The target is Immunity protein 74 from Bacillota, or possibly one domain of it. The site is a patch of β-strands rich in glycine and hydrophobic residues, bordered by loops and a helix.

Target sequence: MKITGGSNYIKFDLENGYVLKANGEMLVGNKFAVYRDSMKFWEAPHQNEEITEAQIIDIIEKVKRNTSNGTVQILFD

The starting design is an 85-residue minibinder: MSLEERIDELYEEALAELDSSPFSEGKKEAFKNEKKRIYKELLKAGEELVEKYKGAPEEEKRKAFQDFLKEVYADLFFVLLDIDQ

Structure prediction before any mutation:
Amino acid sequence: MKITGGSNYIKFDLENGYVLKANGEMLVGNKFAVYRDSMKFWEAPHQNEEITEAQIIDIIEKVKRNTSNGTVQILFD
Amino acid sequence: MSLEERIDELYEEALAELDSSPFSEGKKEAFKNEKKRIYKELLKAGEELVEKYKGAPEEEKRKAFQDFLKEVYADLFFVLLDIDQ
């Protein structure tokens, strides 16, 4: 999974054709807070599909694994 | 504090976090090279921002610099994240 973003958004690229853009905010101390209620719709070409709760949980678990040994934290609210 | 001093603080903060990390020396060197390139680009953009707001009220300058520094923090965050992956 590849993660990119900016000061108020983040993208989770599952590397299978699905990309989720969510809203969030940059925090002090190399932390990014993701607004969990913004995790709703895939980017094109899958924009007509709504992400399920199970898919949200899977993304969160993958993010925690990918960042567990790193210098940054991604937090889900 | 000058724009250059703020960018230097952000750069030194990121370097300090890199030095304390468990990354291999090869990954640490790759990060330092990428940060050096990004630092030069950010300094150039910051100089353009100072010129753009020359003569503006201090409150407008402060807000513009705060917004710019937020983007700098985000750029550094996602560089660190990319190296962690």

All structures and outcomes here come from computation, so they are plausible predictions that no experiment has checked.

The binder lays its third helix across the strands. Its F77 sits among target M26, N30, K31, F32, V72 and I74, its F78 covers target T4, G5, G6, I10 and F32, and its L81 meets target I3, V72 and I74. Each step mutates the best design so far, which we call the parent.

With Y73K/F77M/F78Y in place, the target is predicted to be engaged worse than by the parent. These third-helix mutations take aromatic rings away from target M26 and its neighbours and add a hydroxyl to the ring over target G5 and G6. The variant has no reliable pose, so we cannot apportion the loss.

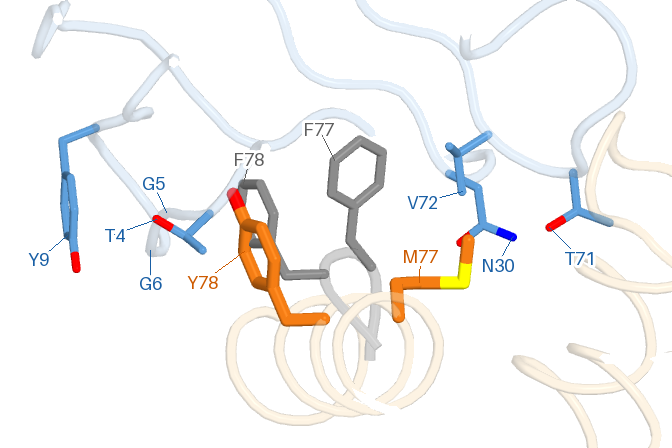
F77M and F78Y overlaid on the parent's pose near target G5, G6, N30 and V72, with old side chains gray, new ones orange and target residues blue. The close-ups each come from a single predicted structure, whose polar contacts are dashed; the text goes by what most predictions agree on, which may be fewer bonds.

When E17L is introduced into the parent, predicted binding is essentially unchanged. In the first helix, a hydrogen bond to target N30 gives way to packing on the same residue. Contacts appear elsewhere, including a salt bridge from binder D82 to target K2, but bring no net gain, and the parent stays.

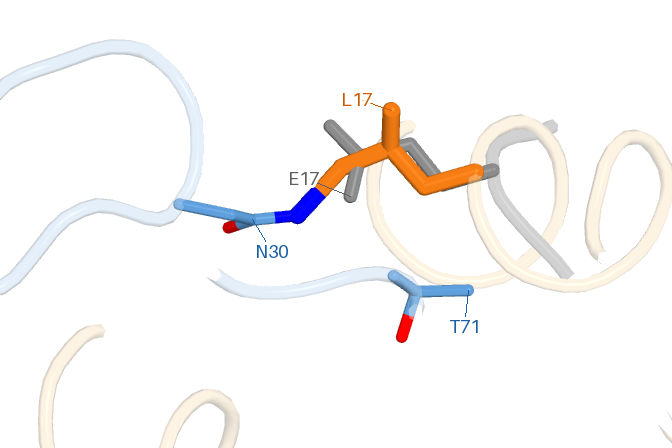
E17L beside target N30 and T71.

The computed effect of E17V/Y73Q/D84A on binding is an improvement. Binder V17 trades the hydrogen bond to target N30 for packing on target T71. Binder Q73 still lies against target M26 and adds a hydrogen bond to the backbone of L27. Binder A84 gives up target G70 and the T71 backbone, and only grazes N69. The glutamine's new bond may help, but no mutation is tested alone. All three are carried forward.

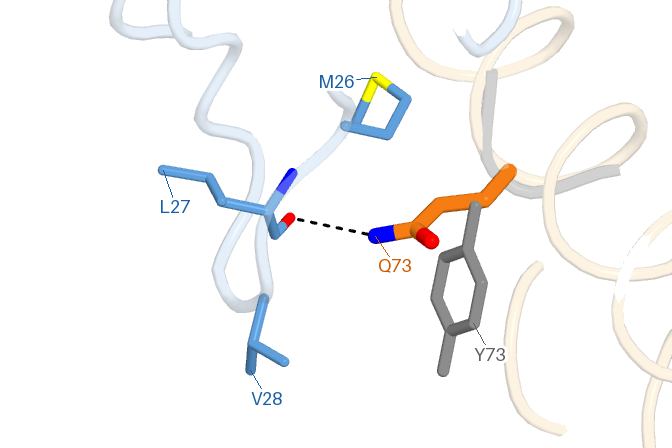
Y73Q with target M26, L27 and V28.

The binder with E71Q is a predicted hit comparable to the parent. Acid and amide both hydrogen-bond from the third helix to target S7, which suggests that the charge matters little. The glutamate stays.

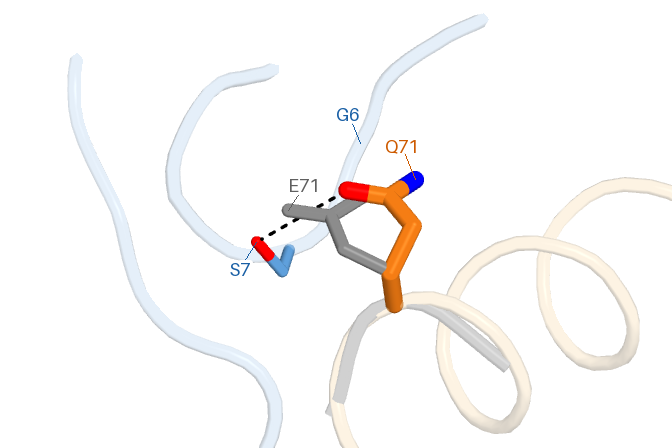
E71Q next to target G6 and S7.

Under K35A, modelled binding is better. Neither lysine nor alanine at this second-helix position makes a lasting contact with the target. Elsewhere, binder L80 and Q85 gain packing on target T71 and I3 respectively, while binder V17 loses target T71 and binder F77 loses target I74. These shifts do not clearly explain the gain, but A35 joins the parent.

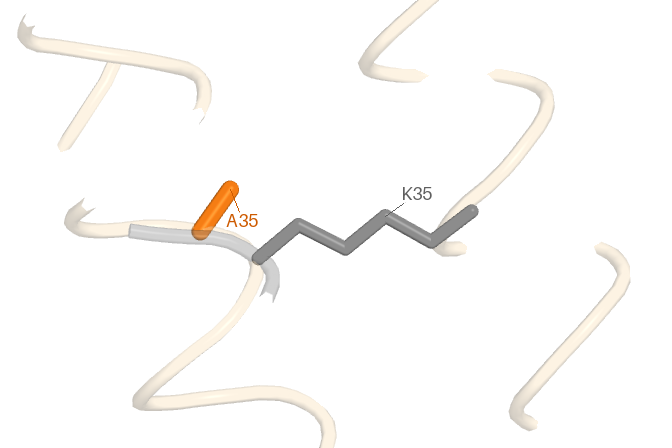
K35A, with no target residue near enough to draw.

Carrying F77Y/F78T/Q85V, the design is expected to bind far more weakly than the parent. Tyrosine brings a hydroxyl to the largely nonpolar patch around target M26 and V72, threonine removes the ring over target G5 and G6, and valine replaces a terminal glutamine that bonded to the backbone of target I3. Any of these could hurt, and the variant cannot be placed with confidence.

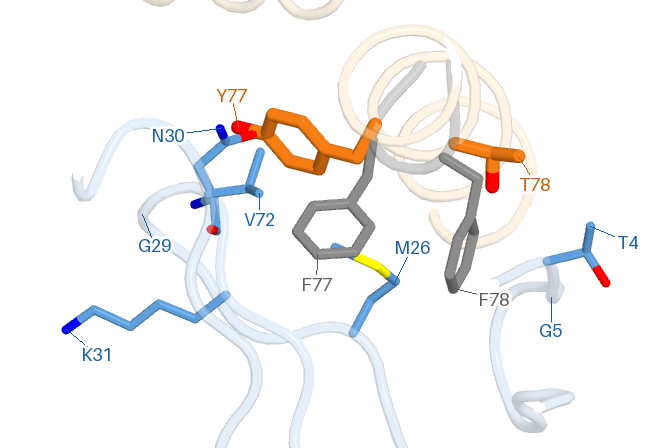
F77Y and F78T superimposed on the parent's pose, near target T4, G5, M26, N30 and V72.

With E71N/L80N/L81M in place, modelled engagement of the target is worse than the parent's. Binder N71 preserves the hydrogen bond to target S7, and binder M81 keeps the leucine's partners while reaching target T67. Binder N80 holds target V72 but loses T71. A polar residue at 80 or a more flexible one at 81 may be the cost, though this step cannot separate them.

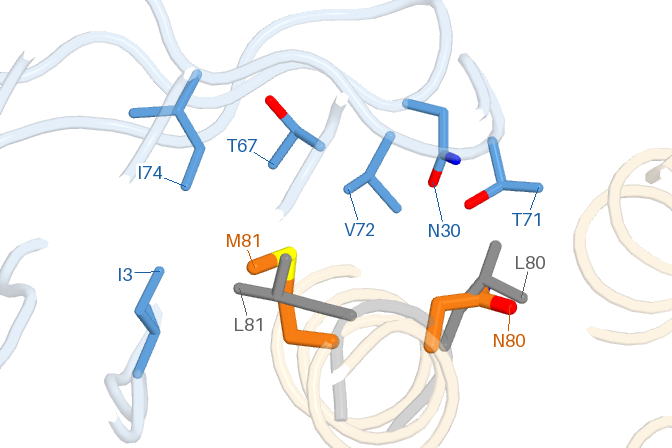
L80N and L81M among target I3, T67, T71, V72 and I74.

When L81S is introduced, predicted binding is greatly weakened. The leucine packed against target I3, V72 and I74, and with serine no dependable pose emerges. This is a lone mutation, so the inference is fairly direct: a small polar side chain probably cannot fill that hydrophobic cluster.

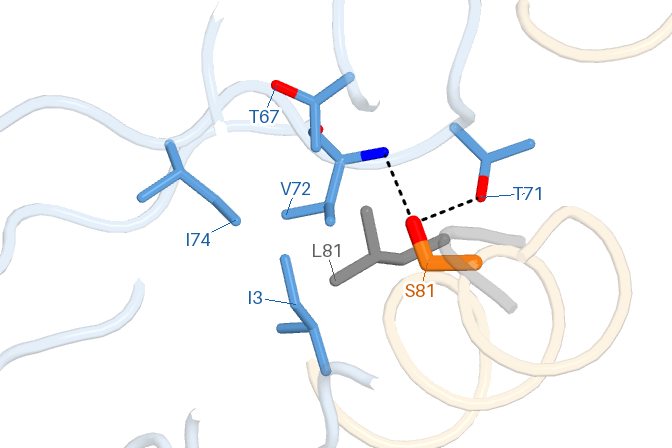
L81S facing target I3, V72 and I74.

The effect of A74Q/F78M/L80Y, judged against the parent, is a large reduction in computed binding. In the parent, A74 fits close to target G6, S7 and M26, F78 covers the adjoining strand, and L80 rests on target T71 and V72. Crowding and the loss of a flat ring are both plausible causes, but there is no trustworthy pose to decide between them.

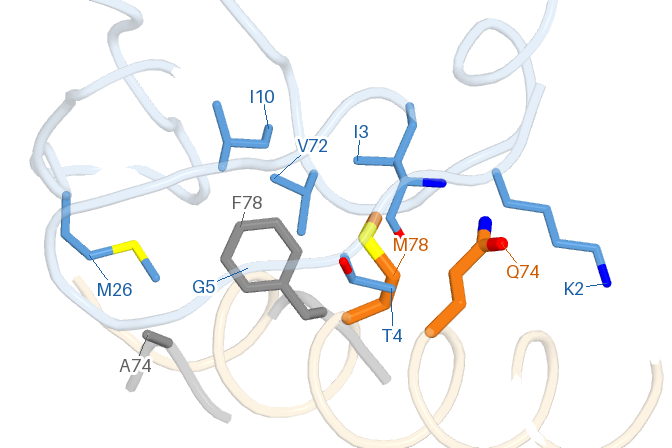
A74Q and F78M near target T4, G5, I10 and M26.

The binder with Q85W is predicted to be a stronger hit than the parent. The C-terminal glutamine packed on target I3 and N66 and hydrogen-bonded to the I3 backbone. Tryptophan keeps that packing, extends it to target M1 and V63, and bonds to the M1 backbone instead. Binder F78 also gains target I3. The broad indole probably buries nonpolar surface between strand and helix that glutamine left open, and it is carried forward.

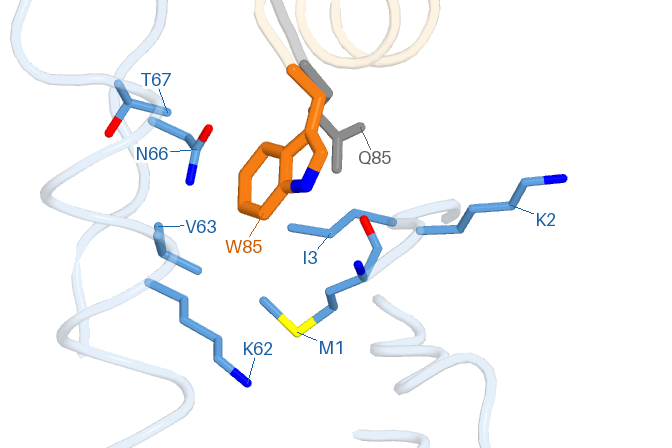
Q85W with target M1, I3, V63 and N66.

Under E48K, computed binding is essentially unaffected. This reverses a charge on the second helix, where neither side chain has a steady partner on the target, so a neutral result is unsurprising. The parent keeps E48.

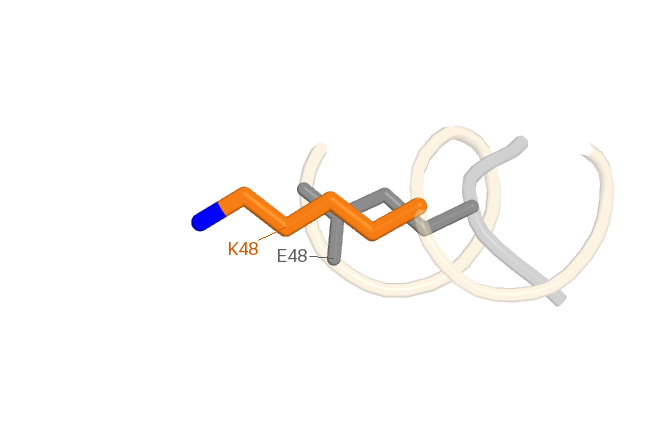
E48K, with no target residue within drawing range.

Carrying F23L, the design is expected to bind more strongly than the parent. This loop residue packs on target T71 both before and after, and binder A84 now meets that threonine too. The smaller leucine may let the loop and the end of the third helix settle around it. L23 is kept.

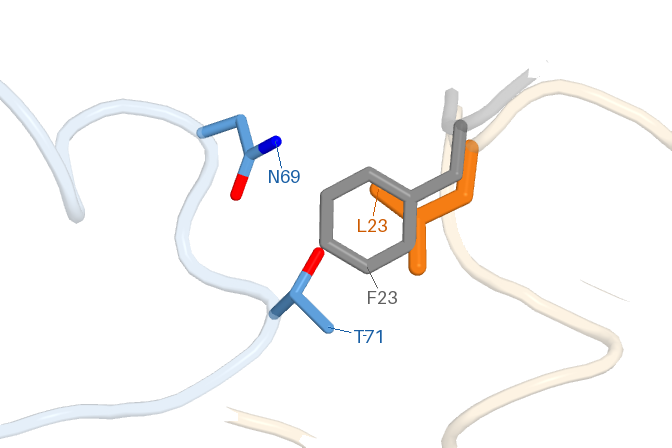
F23L beside target N69 and T71.

With A74F in place, the target is predicted to be engaged less well than by the parent. The new ring keeps the alanine's contacts and adds target G5 and F32, but binder F78 loses target G5, G6 and I10. The two rings, one helical turn apart, appear to compete for the same surface, so the alanine stays.

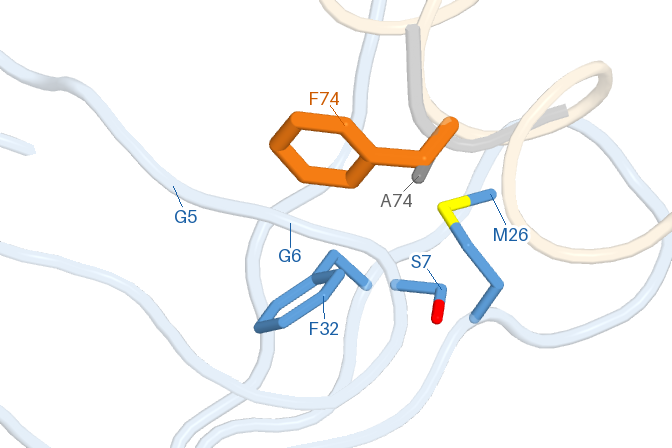
A74F against target G5, G6, S7, M26 and F32.

When A84N is introduced, modelled binding stays about the same. The asparagine exchanges packing on target T71 for hydrogen bonds to target N69 and the backbone of N66. At the rim such bonds compete with water, which may be why they bring no advantage. The mutation is not adopted.

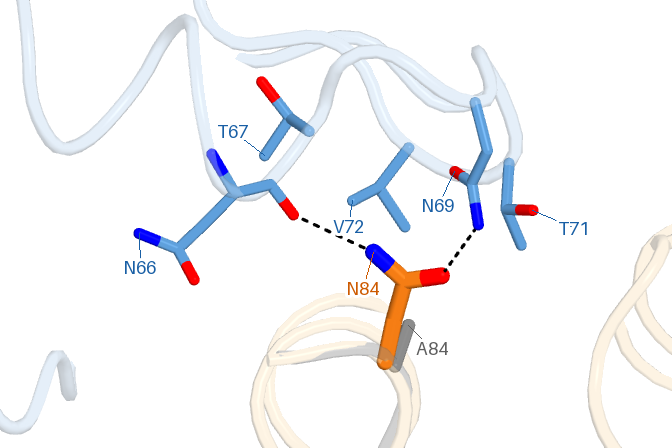
A84N near target N66, N69 and T71.

The predicted effect of F78V/L80K/A84P is a steep fall in binding. Valine is too short to match the ring's reach from target I3 to F32, lysine puts a charge where leucine met target T71 and V72, and proline may distort the end of the binder's helix. With no credible pose, these remain competing explanations.

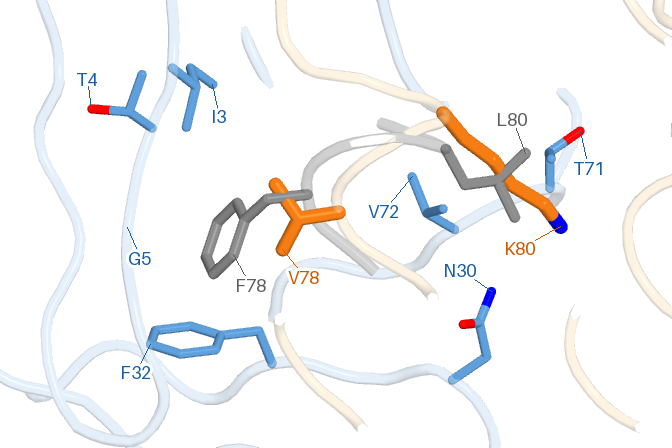
F78V and L80K laid onto the parent's pose, near target I3, G5, F32, T71 and V72.

The binder with L23R/K70E/F78L is computed to be a far weaker hit than the parent. Arginine replaces the leucine on target T71, the charge reverses at a position that only brushed target S7 and M26, and the ring over the target's glycines is lost again. The variant's placement is uncertain, and no single mutation can be blamed.

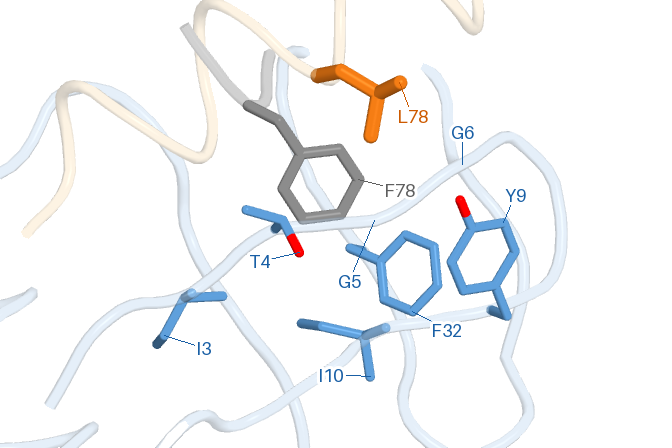
F78L over target I3, T4, G5, G6, I10 and F32.

Under F77Q, predicted binding is much worse. Glutamine still touches target M26 and V72 and hydrogen-bonds to the K31 backbone, but the packing on N30, K31 and F32 goes. Binder S21 also loses target T71, and binder Q73 loses its bond to target L27. The ring seems to seat the surrounding interface in a way that a new hydrogen bond cannot replace.

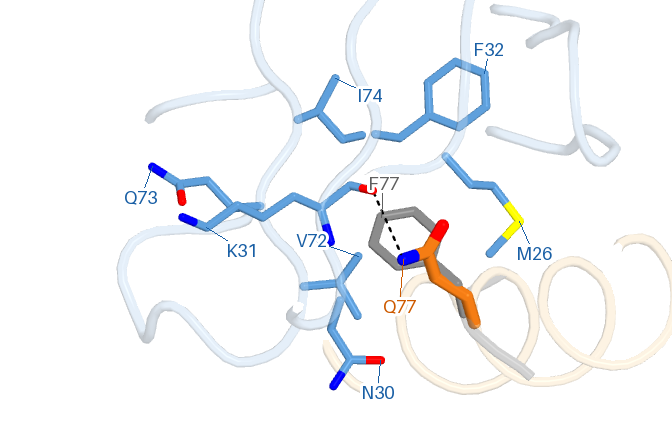
F77Q among target M26, N30, K31, F32 and V72.

The best design overall carries E17V/F23L/K35A/Y73Q/D84A/Q85W and is predicted to bind far better than the starting one.

Final sequence: MSLEERIDELYEEALAVLDSSPLSEGKKEAFKNEAKRIYKELLKAGEELVEKYKGAPEEEKRKAFQDFLKEVQADLFFVLLDIAW

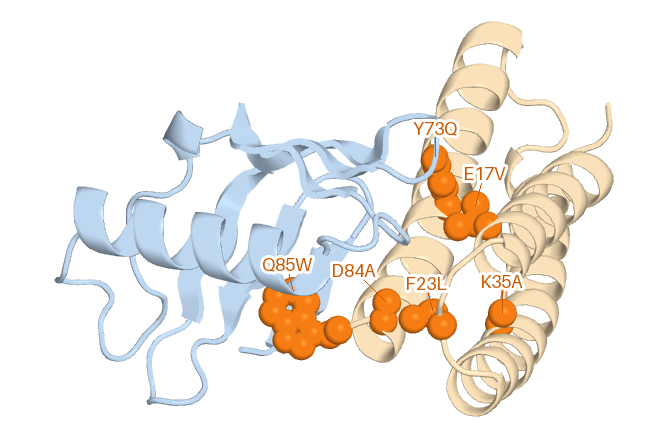
The final complex, with the target pale blue, the binder pale orange and the side chains that differ from the start as orange spheres.

For this target, the predictions favor a binder helix with a hydrophobic face: phenylalanine at 77 against target M26, F32 and V72, and leucine at 81 against target I3, V72 and I74. Phenylalanine also appears to suit binder position 78, where the target's glycines leave room for a ring to lie close to the backbone. Every variant lacking it fares worse, although each carries other mutations too.

Around that core, the predictions favor a small residue at binder position 74, tryptophan at 85 reaching target M1 and V63, and leucine at 23 on target T71. Binder V17, Q73, L80 and A84 have support only from combined mutations, and A35 helps for reasons the contacts leave unclear. The changes to avoid are polar side chains at 77 or 81 and bulk at 74 that crowds the binder's F78, while trading packing for hydrogen bonds at 84 brings no predicted gain.